# Side-chain choices in a minibinder against Hda

The target was Hda, the DnaA regulatory inactivator from Gammaproteobacteria: MTRQLPLPVELAPQADLADFIAGDNRQLLDLLQRIAADSNDEILFISGGPGSGKTHLLMGLCRRAEQQGRSCAYLPLDELRTLSPALLAGMEAMDILAVDGVQHIAGRDDWEEALFILFNLARDAGRSLVFSADRGPKQLALALPDLRSRLSWGSSYRLQPLDDTGLMELLQTQAQKRGLQLKPKVAQWLLRHCSRSPGNLLGILGRLDQKALAEKRHNLSLPFVQSCL

The starting design was a 77-residue minibinder: MTLIEENAIKLEAVKKKVRAKAKESPEEGVELDFKEFEELLYDFKVEYDRRKEKGGFLDFSRRILRDAVELKKEILS

Predicted structure:
């Protein structure tokens, strides 16, 4: 007896930590791979500007952890801040907590206190905690000094954006995984004409992949790419 | 039925229940606390961990949260 059920809505393009090109972020990626696989009690704070790939990286961490049989909660504070912070209750049961966008709750006493409580419960349970923000923990306008202190407890990394070489490698590697031919000049055209964030570029490649499949082609020629955009 | 499919049914039931509560008390809709979504998410996490099910928690937990945010906007609009 099979019923048609609403399927989960995909919340972001497919993010995979293995697909992230290290560039200048090798130490950070090595740490994230260990967190996904088997490391416990880690505290990590990732800062970076808009479009640096923080959200893509955190989603990739969580998907990798699930692939390896670990549980991971992804907590997007830009969305969750409109709800009660009581939603955080019980999240310390996950092996890994990925809290994205701490700046979005800075100055909110209720959310700061709830995050501080979650931090302490997760630490007591031996979980790994990964935070992201647009600035370092000391530059956040947090009202609760205890929370600022806790966010500074572990490693702190500033996510370095990929340069052109790294973004070209990302595009060409991902096209190859999909069985698509993406010549360097076409990839360069994409970099010049599209938002340069890894998430946006991979989303565009996904759209190109779907249209290429529909037209039964493997070569992402410049005219084809231009017609899709 | 998979854990995700079971909880998708529960999510739709929770949304229906919350909409009904908002219609019965339109003035109280602003103060509706959405505890049903909190309970659903907590129960989903507990069952997911118990079953050791691989895959899908990330996407479905985010769907629960997004549906709660969207419904809150709908009721308060």
């Amino acid at each position: 007896m099979t019923r048609q059920l609403p399927l989960p809505v995909e919340l972001a393009p497919q993010a995979d930590l293995a697909d992230f090109i290290a560039g200048d972020n090798r130490q950070l990626l090595d740490l994230l791979q260990r967190i996904a696989a088997d490391s416990n009690d880690e505290i990590l704070f990732i800062s970076g500007g808009p479009g640096s790939g923080k959200t893509h990286l955190l989603m990739g961490l969580c998907r990798r952890a699930e692939q390896q049989g670990r549980s991971c909660a992804y907590l997007p504070l830009d969305e969750l801040r409109t709800l009660s912070p009581a939603l955080l209750a019980g999240m310390e049961a996950m092996d890994i907590l990925a809290v994205d966008g701490v700046q979005h709750i800075a100055g909110r006493d209720d959310w700061e206190e709830a995050l501080f409580i979650l931090f302490n419960l997760a630490r007591d349970a031996g979980r790994s905690l990964v935070f992201s923000a647009d600035r370092g923990p000391k530059q956040l306008a947090l009202a609760l000094p205890d929370l600022r202190s806790r966010l500074s407890w572990g490693s702190s990394y500033r996510l370095q954006p990929l340069d052109d070489t790294g973004l070209m490698e990302l595009l060409q590697t991902q096209a190859q995984k999909r069985g698509l031919q993406l010549k360097p000049k076409v990839a360069q055209w994409l970099l010049r004409h599209c938002s340069r964030s890894p998430g946006n570029l991979l989303g565009i490649l996904g759209r190109l992949d779907q249209k290429a499949l529909a037209e039964k082609r493997h070569n992402l020629s410049l005219p084809f790419v231009q017609s899709c955009l | 039925m998979t854990l995700i499919e079971e909880n998708a049914i529960k999510l739709e039931a929770v949304k229906k229940k919350v909409r009904a509560k908002a219609k019965e008390s339109p003035e109280e809709g602003v103060e509706l606390d959405f505890k049903e979504f909190e309970e659903l998410l907590y129960d989903f996490k507990v069952e997911y961990d118990r079953r050791k099910e691989k895959g899908g928690f990330l996407d479905f937990s985010r769907r629960i949260l997004r549906d709660a945010v969207e419904l809150k906007k709908e009721i308060l609009s």

The site on Hda combined a largely nonpolar surface, including A73, Y74, L80, L83, L87, M91 and M94, with the charged residues R63, E66 and E79. The binder's helix 3 lay along the target from L87 to M94. Its helix 4 covered the rest, with salt bridges from D59 to target R63 and from R66 to target E79.

All structures and binding outcomes here were computed, and none was measured in an experiment. Each round made one mutation in the working design, meaning the best design up to that point.

## The periphery

In round 1, E12L in the binder's helix 1 lowered predicted affinity. E12 had no stable contact with Hda, yet the leucine variant could not be placed reliably on the target. The contacts did not explain this, though an effect on the binder's own fold was possible.

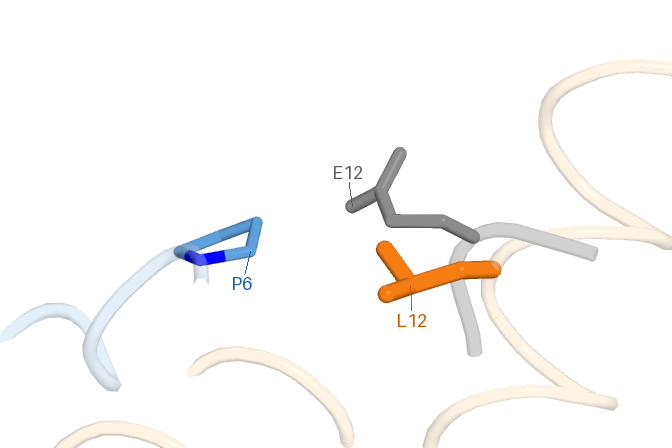
E12L near target P6, with the variant overlaid on the earlier pose, the old side chain in gray, the new one in orange and the target in blue. The close-ups each come from a single predicted structure, whose polar contacts are dashed; the text follows the consensus of the predictions, so the two can differ.

Round 2 tried K54T in a binder loop, and predicted affinity stayed about level. The lysine had only grazed target E66 and G69, and threonine made no lasting contact. Binder L58 also lost touch with target M59, so these contacts probably contributed little.

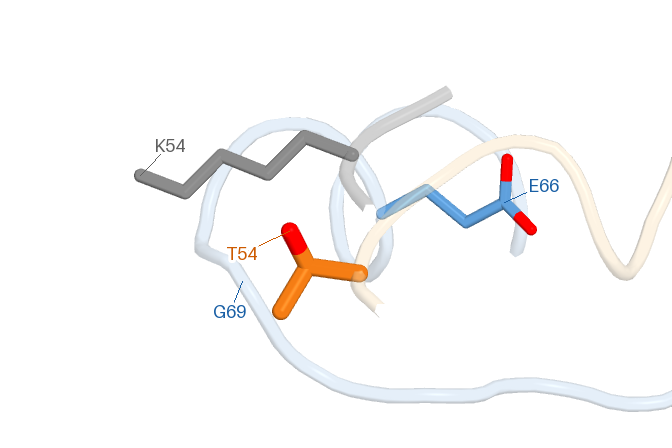
K54T beside target E66 and G69.

M1W, in round 3, scored about the same as the working design. Neither residue engaged Hda from the binder's N-terminus, so the large indole ring apparently had no target surface to bury.

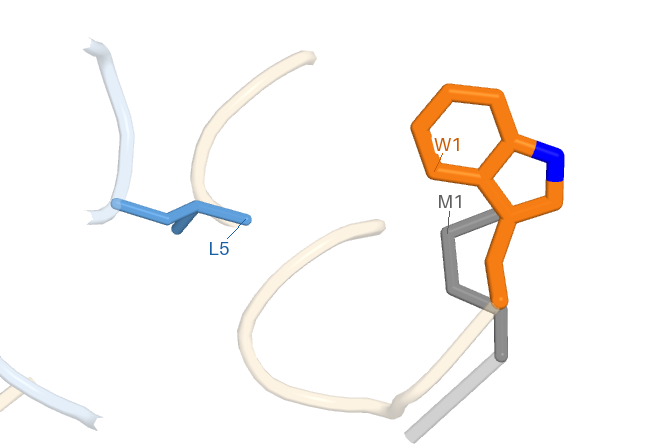
M1W shown with target L5.

## The surface around target Y74 and E66

Round 4 made R63Y in the binder's helix 4, with little change in predicted affinity. The arginine had donated a hydrogen bond to the backbone of target L7, whereas tyrosine rested against target P8 and L11. This looked like an even trade, and the starting sequence remained the working design.

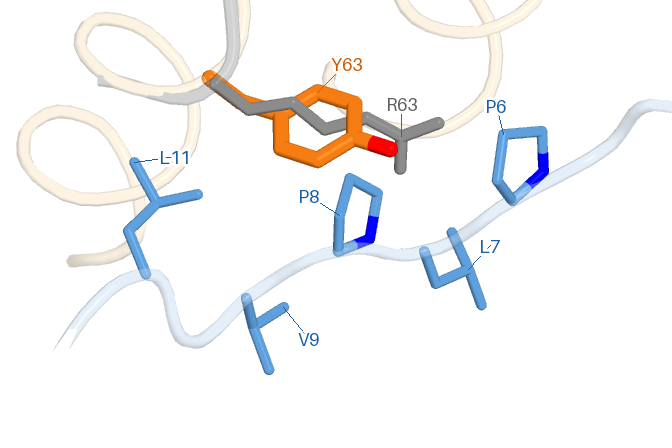
Binder R63Y with target P6, L7, P8, V9 and L11.

With R62M in round 5, predicted affinity rose sharply, and the mutation was carried forward. From helix 4, the arginine had lain against target M59 and Y74. Methionine kept Y74 and reached target P76, while both it and binder L58 ended up out of contact with M59. A flexible, uncharged side chain likely suited the tyrosine and proline rings because it could cover them without the cost of pulling a charge out of water.

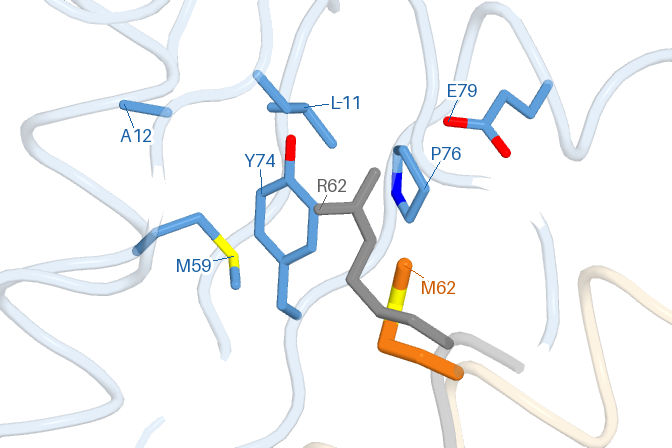
R62M among target residues including M59, Y74, P76 and E79.

In round 6, Y48K on helix 3 scored below the working design. The tyrosine had brushed target E66 and S71, and lysine held no steady contact. Such light contacts hardly accounted for the drop, although the ring may also have supported the binder's own packing.

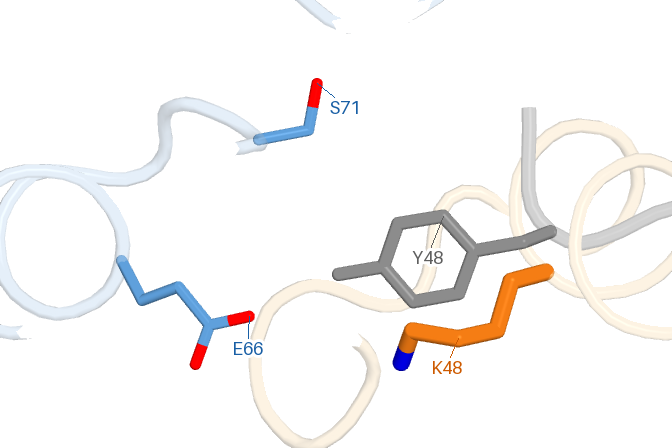
Y48K next to target E66 and S71.

Round 7 introduced L58F on helix 4, and predicted affinity fell. Like leucine, phenylalanine touched target C62, R63 and Y74 and made a backbone hydrogen bond to target E66. It even added target M59, and binder G56 gained a backbone hydrogen bond to E66. The extra contacts did not make a better design, perhaps because the rigid ring fitted less comfortably than leucine.

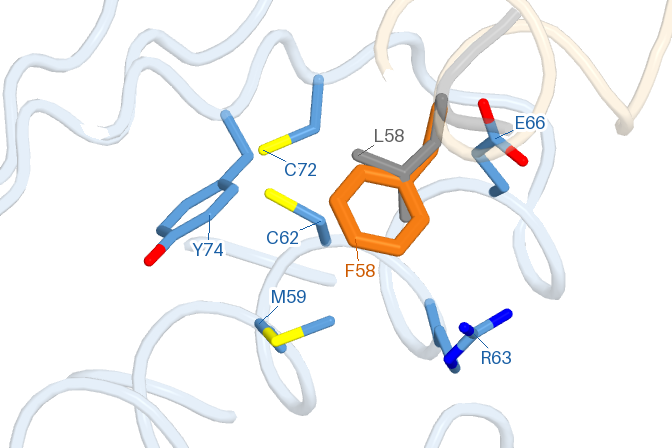
L58F with target M59, C62, R63, E66, C72 and Y74.

F57H, in round 8, left predicted affinity far lower. This helix 4 phenylalanine had nestled against target A73 and M94 while its backbone bonded to target E66. With histidine, no dependable binding arrangement emerged. A smaller, more polar ring was apparently a poor substitute on that nonpolar patch.

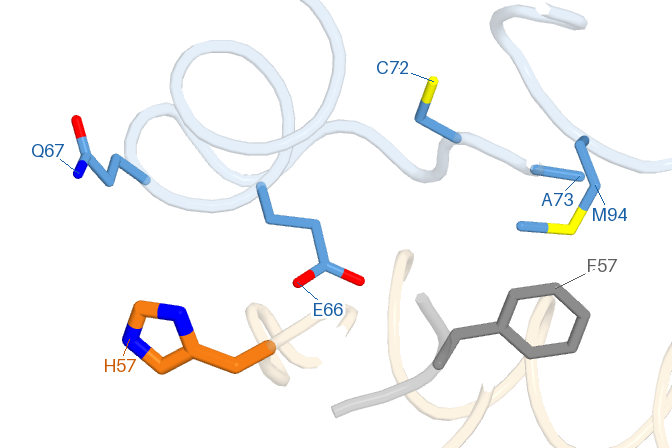
F57H overlaid on the earlier pose, with target E66, Q67, C72, A73 and M94.

## The stretch from target L83 to M94

Round 9 placed E38A on helix 3, which raised predicted affinity and joined the working design. Glutamate had hydrogen-bonded to target S84 and touched A86 and L87, and alanine kept only L87. The binder shifted, bringing its L41 to target M94, its Y42 to target A93 and its K45 into a hydrogen bond with the A93 backbone. Binder Y42, L58 and A68 gave up target A89, Y74 and L83, respectively. The gain could have come from removing a charge beside nonpolar residues, from the new seating, or from both.

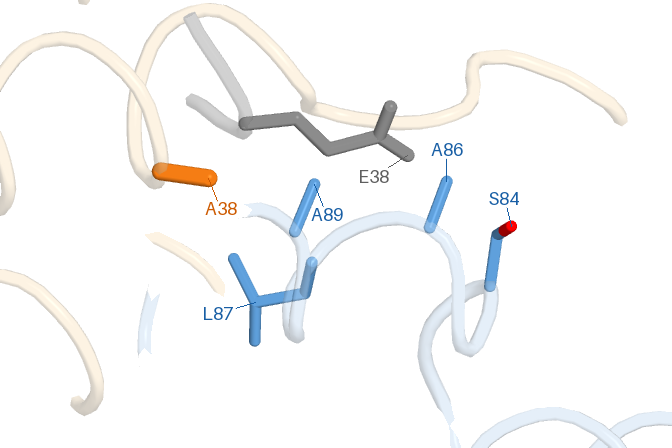
E38A beside target S84, A86, L87 and A89.

In round 10, the loop mutation D33Q gave lower predicted affinity. Aspartate had sat against target A86, while glutamine only skimmed target L83. The binder moved again, regaining contacts with target Y74 and L83 but losing those it had just made with A93 and M94. The shorter, charged aspartate may have helped hold the more favorable seating.

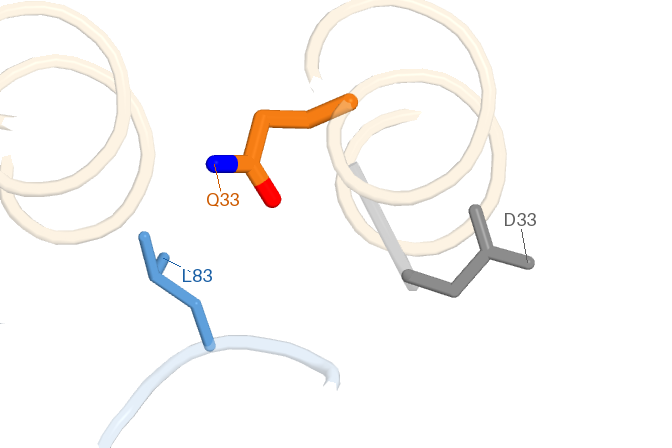
D33Q near target L83, with the old binder overlaid on the new pose.

D49L scored above the working design in round 11 and was kept. On helix 3, aspartate had made no stable contact, but leucine reached target A93 and M94. Nearby, binder A38, Y42 and K45 picked up target A86, A89 and G90, respectively, as the contacts gained in round 9 lapsed. Replacing an unpaired charge with a hydrophobic side chain probably extended the buried surface.

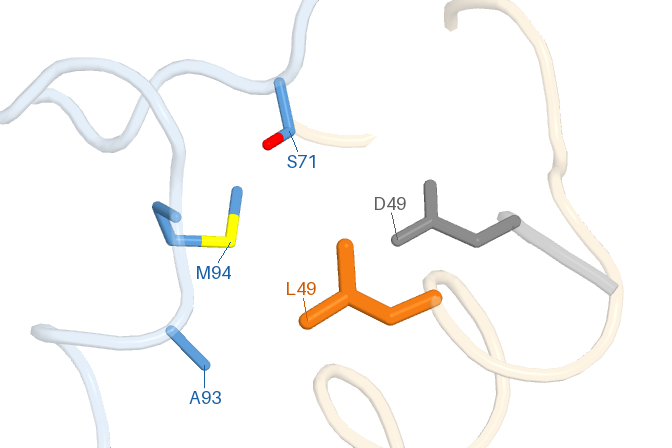
D49L with target S71, A93 and M94.

Round 12 returned to helix 3 with A38V, and predicted affinity was essentially unchanged. Valine met the same target residues, A86 and L87, while binder Y42 lost target G90. Either small nonpolar residue seemed adequate, and alanine stayed.

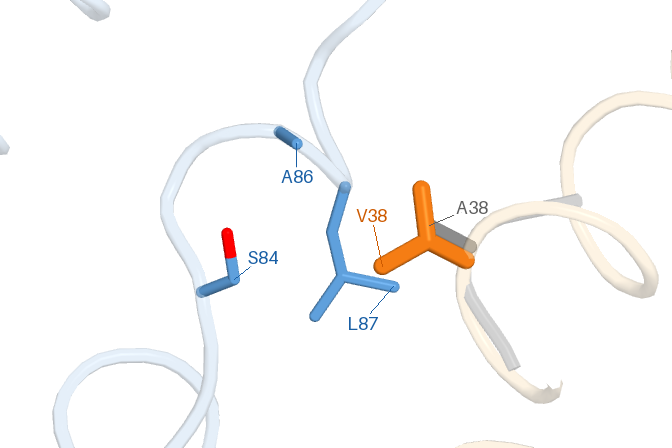
A38V alongside target S84, A86 and L87.

With F57E on helix 4 in round 13, predicted affinity fell steeply. The backbone hydrogen bond to target E66 survived, but packing against target A73 and M94 disappeared, and the new carboxylate pressed against the like-charged E66. The binder shifted, and helix 3 traded contacts at target A86, A89 and G90 for others at G69, C72 and A93. Repulsion probably hurt, but histidine had also fared badly, so loss of the hydrophobic phenyl ring was the likelier common cause.

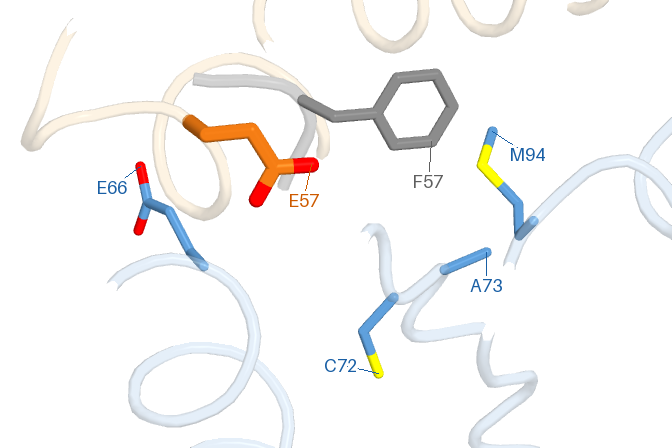
F57E with target E66, C72, A73 and M94.

In round 14, K45M on helix 3 scored about level with the working design and was not adopted. Both side chains lay across target G90, M91 and M94, but only lysine hydrogen-bonded to the G90 backbone. This suggested that much of lysine's contribution came from its hydrocarbon stem.

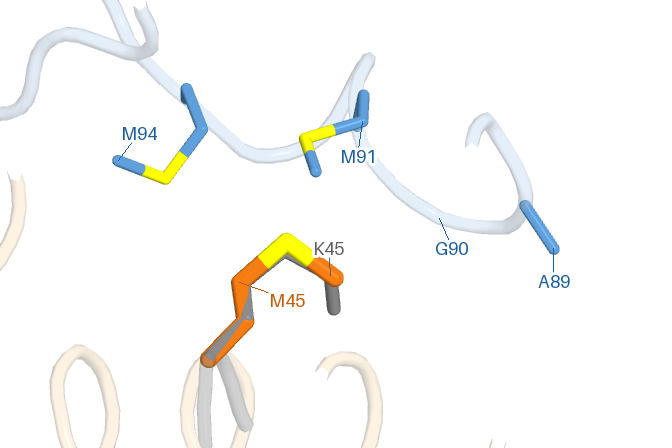
K45M beside target A89, G90, M91 and M94.

## The patch around target P76 and L80

Round 15 made L65I on helix 4, and predicted affinity was higher, so the mutation was retained. Leucine had touched target L80 and L87, whereas isoleucine touched P76 and L80. Binder L41 took up target L87, binder F34 met target L83, and binder D33 formed a backbone hydrogen bond to target S84, although binder L58 lost target C62. Leucine and isoleucine are isomers, so the gain probably reflected shape, with branching nearer the backbone letting the surrounding interface settle differently.

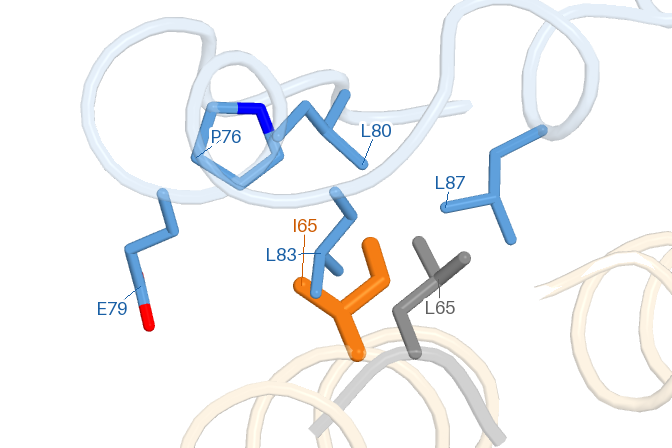
L65I among target P76, E79, L80, L83 and L87.

## The whole interface

The best design carried E38A, D49L, R62M and L65I. Its predicted affinity was far higher than that of the start, and its interface was modelled with confidence.

Its sequence was: MTLIEENAIKLEAVKKKVRAKAKESPEEGVELDFKEFAELLYDFKVEYLRRKEKGGFLDFSMRIIRDAVELKKEILS

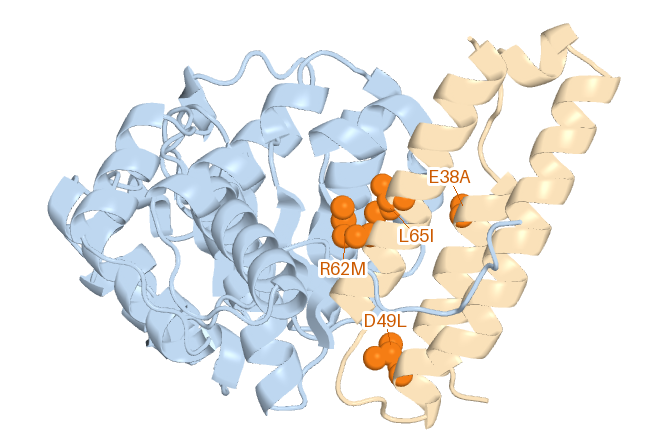
The final complex, with Hda in pale blue, the binder in pale orange and the side chains that differ from the start as orange spheres.

The predictions favored two helices presenting well-fitted hydrophobic side chains to Hda. On binder helix 4, that meant phenylalanine at 57 against target A73, M91 and M94, leucine at 58 and methionine at 62 against target Y74, and isoleucine at 65 against target P76 and L80. On helix 3, it meant alanine or valine at 38, a long lysine or methionine at 45, and leucine at 49 to cover target A93 and M94.

Polar contacts completed the modelled interface. Binder D33 and residues 56 to 58 made backbone hydrogen bonds to target S84 and E66, respectively, and the salt bridges from binder D59 and R66 persisted, though neither of those two residues was varied.

The predictions disfavored histidine or glutamate at binder position 57, a bulky ring at 58, and the original charged residues at 38, 49 and 62. They also favored leaving binder E12, D33 and Y48 as they were, since sparse contact with the target did not guarantee that a residue was free to change.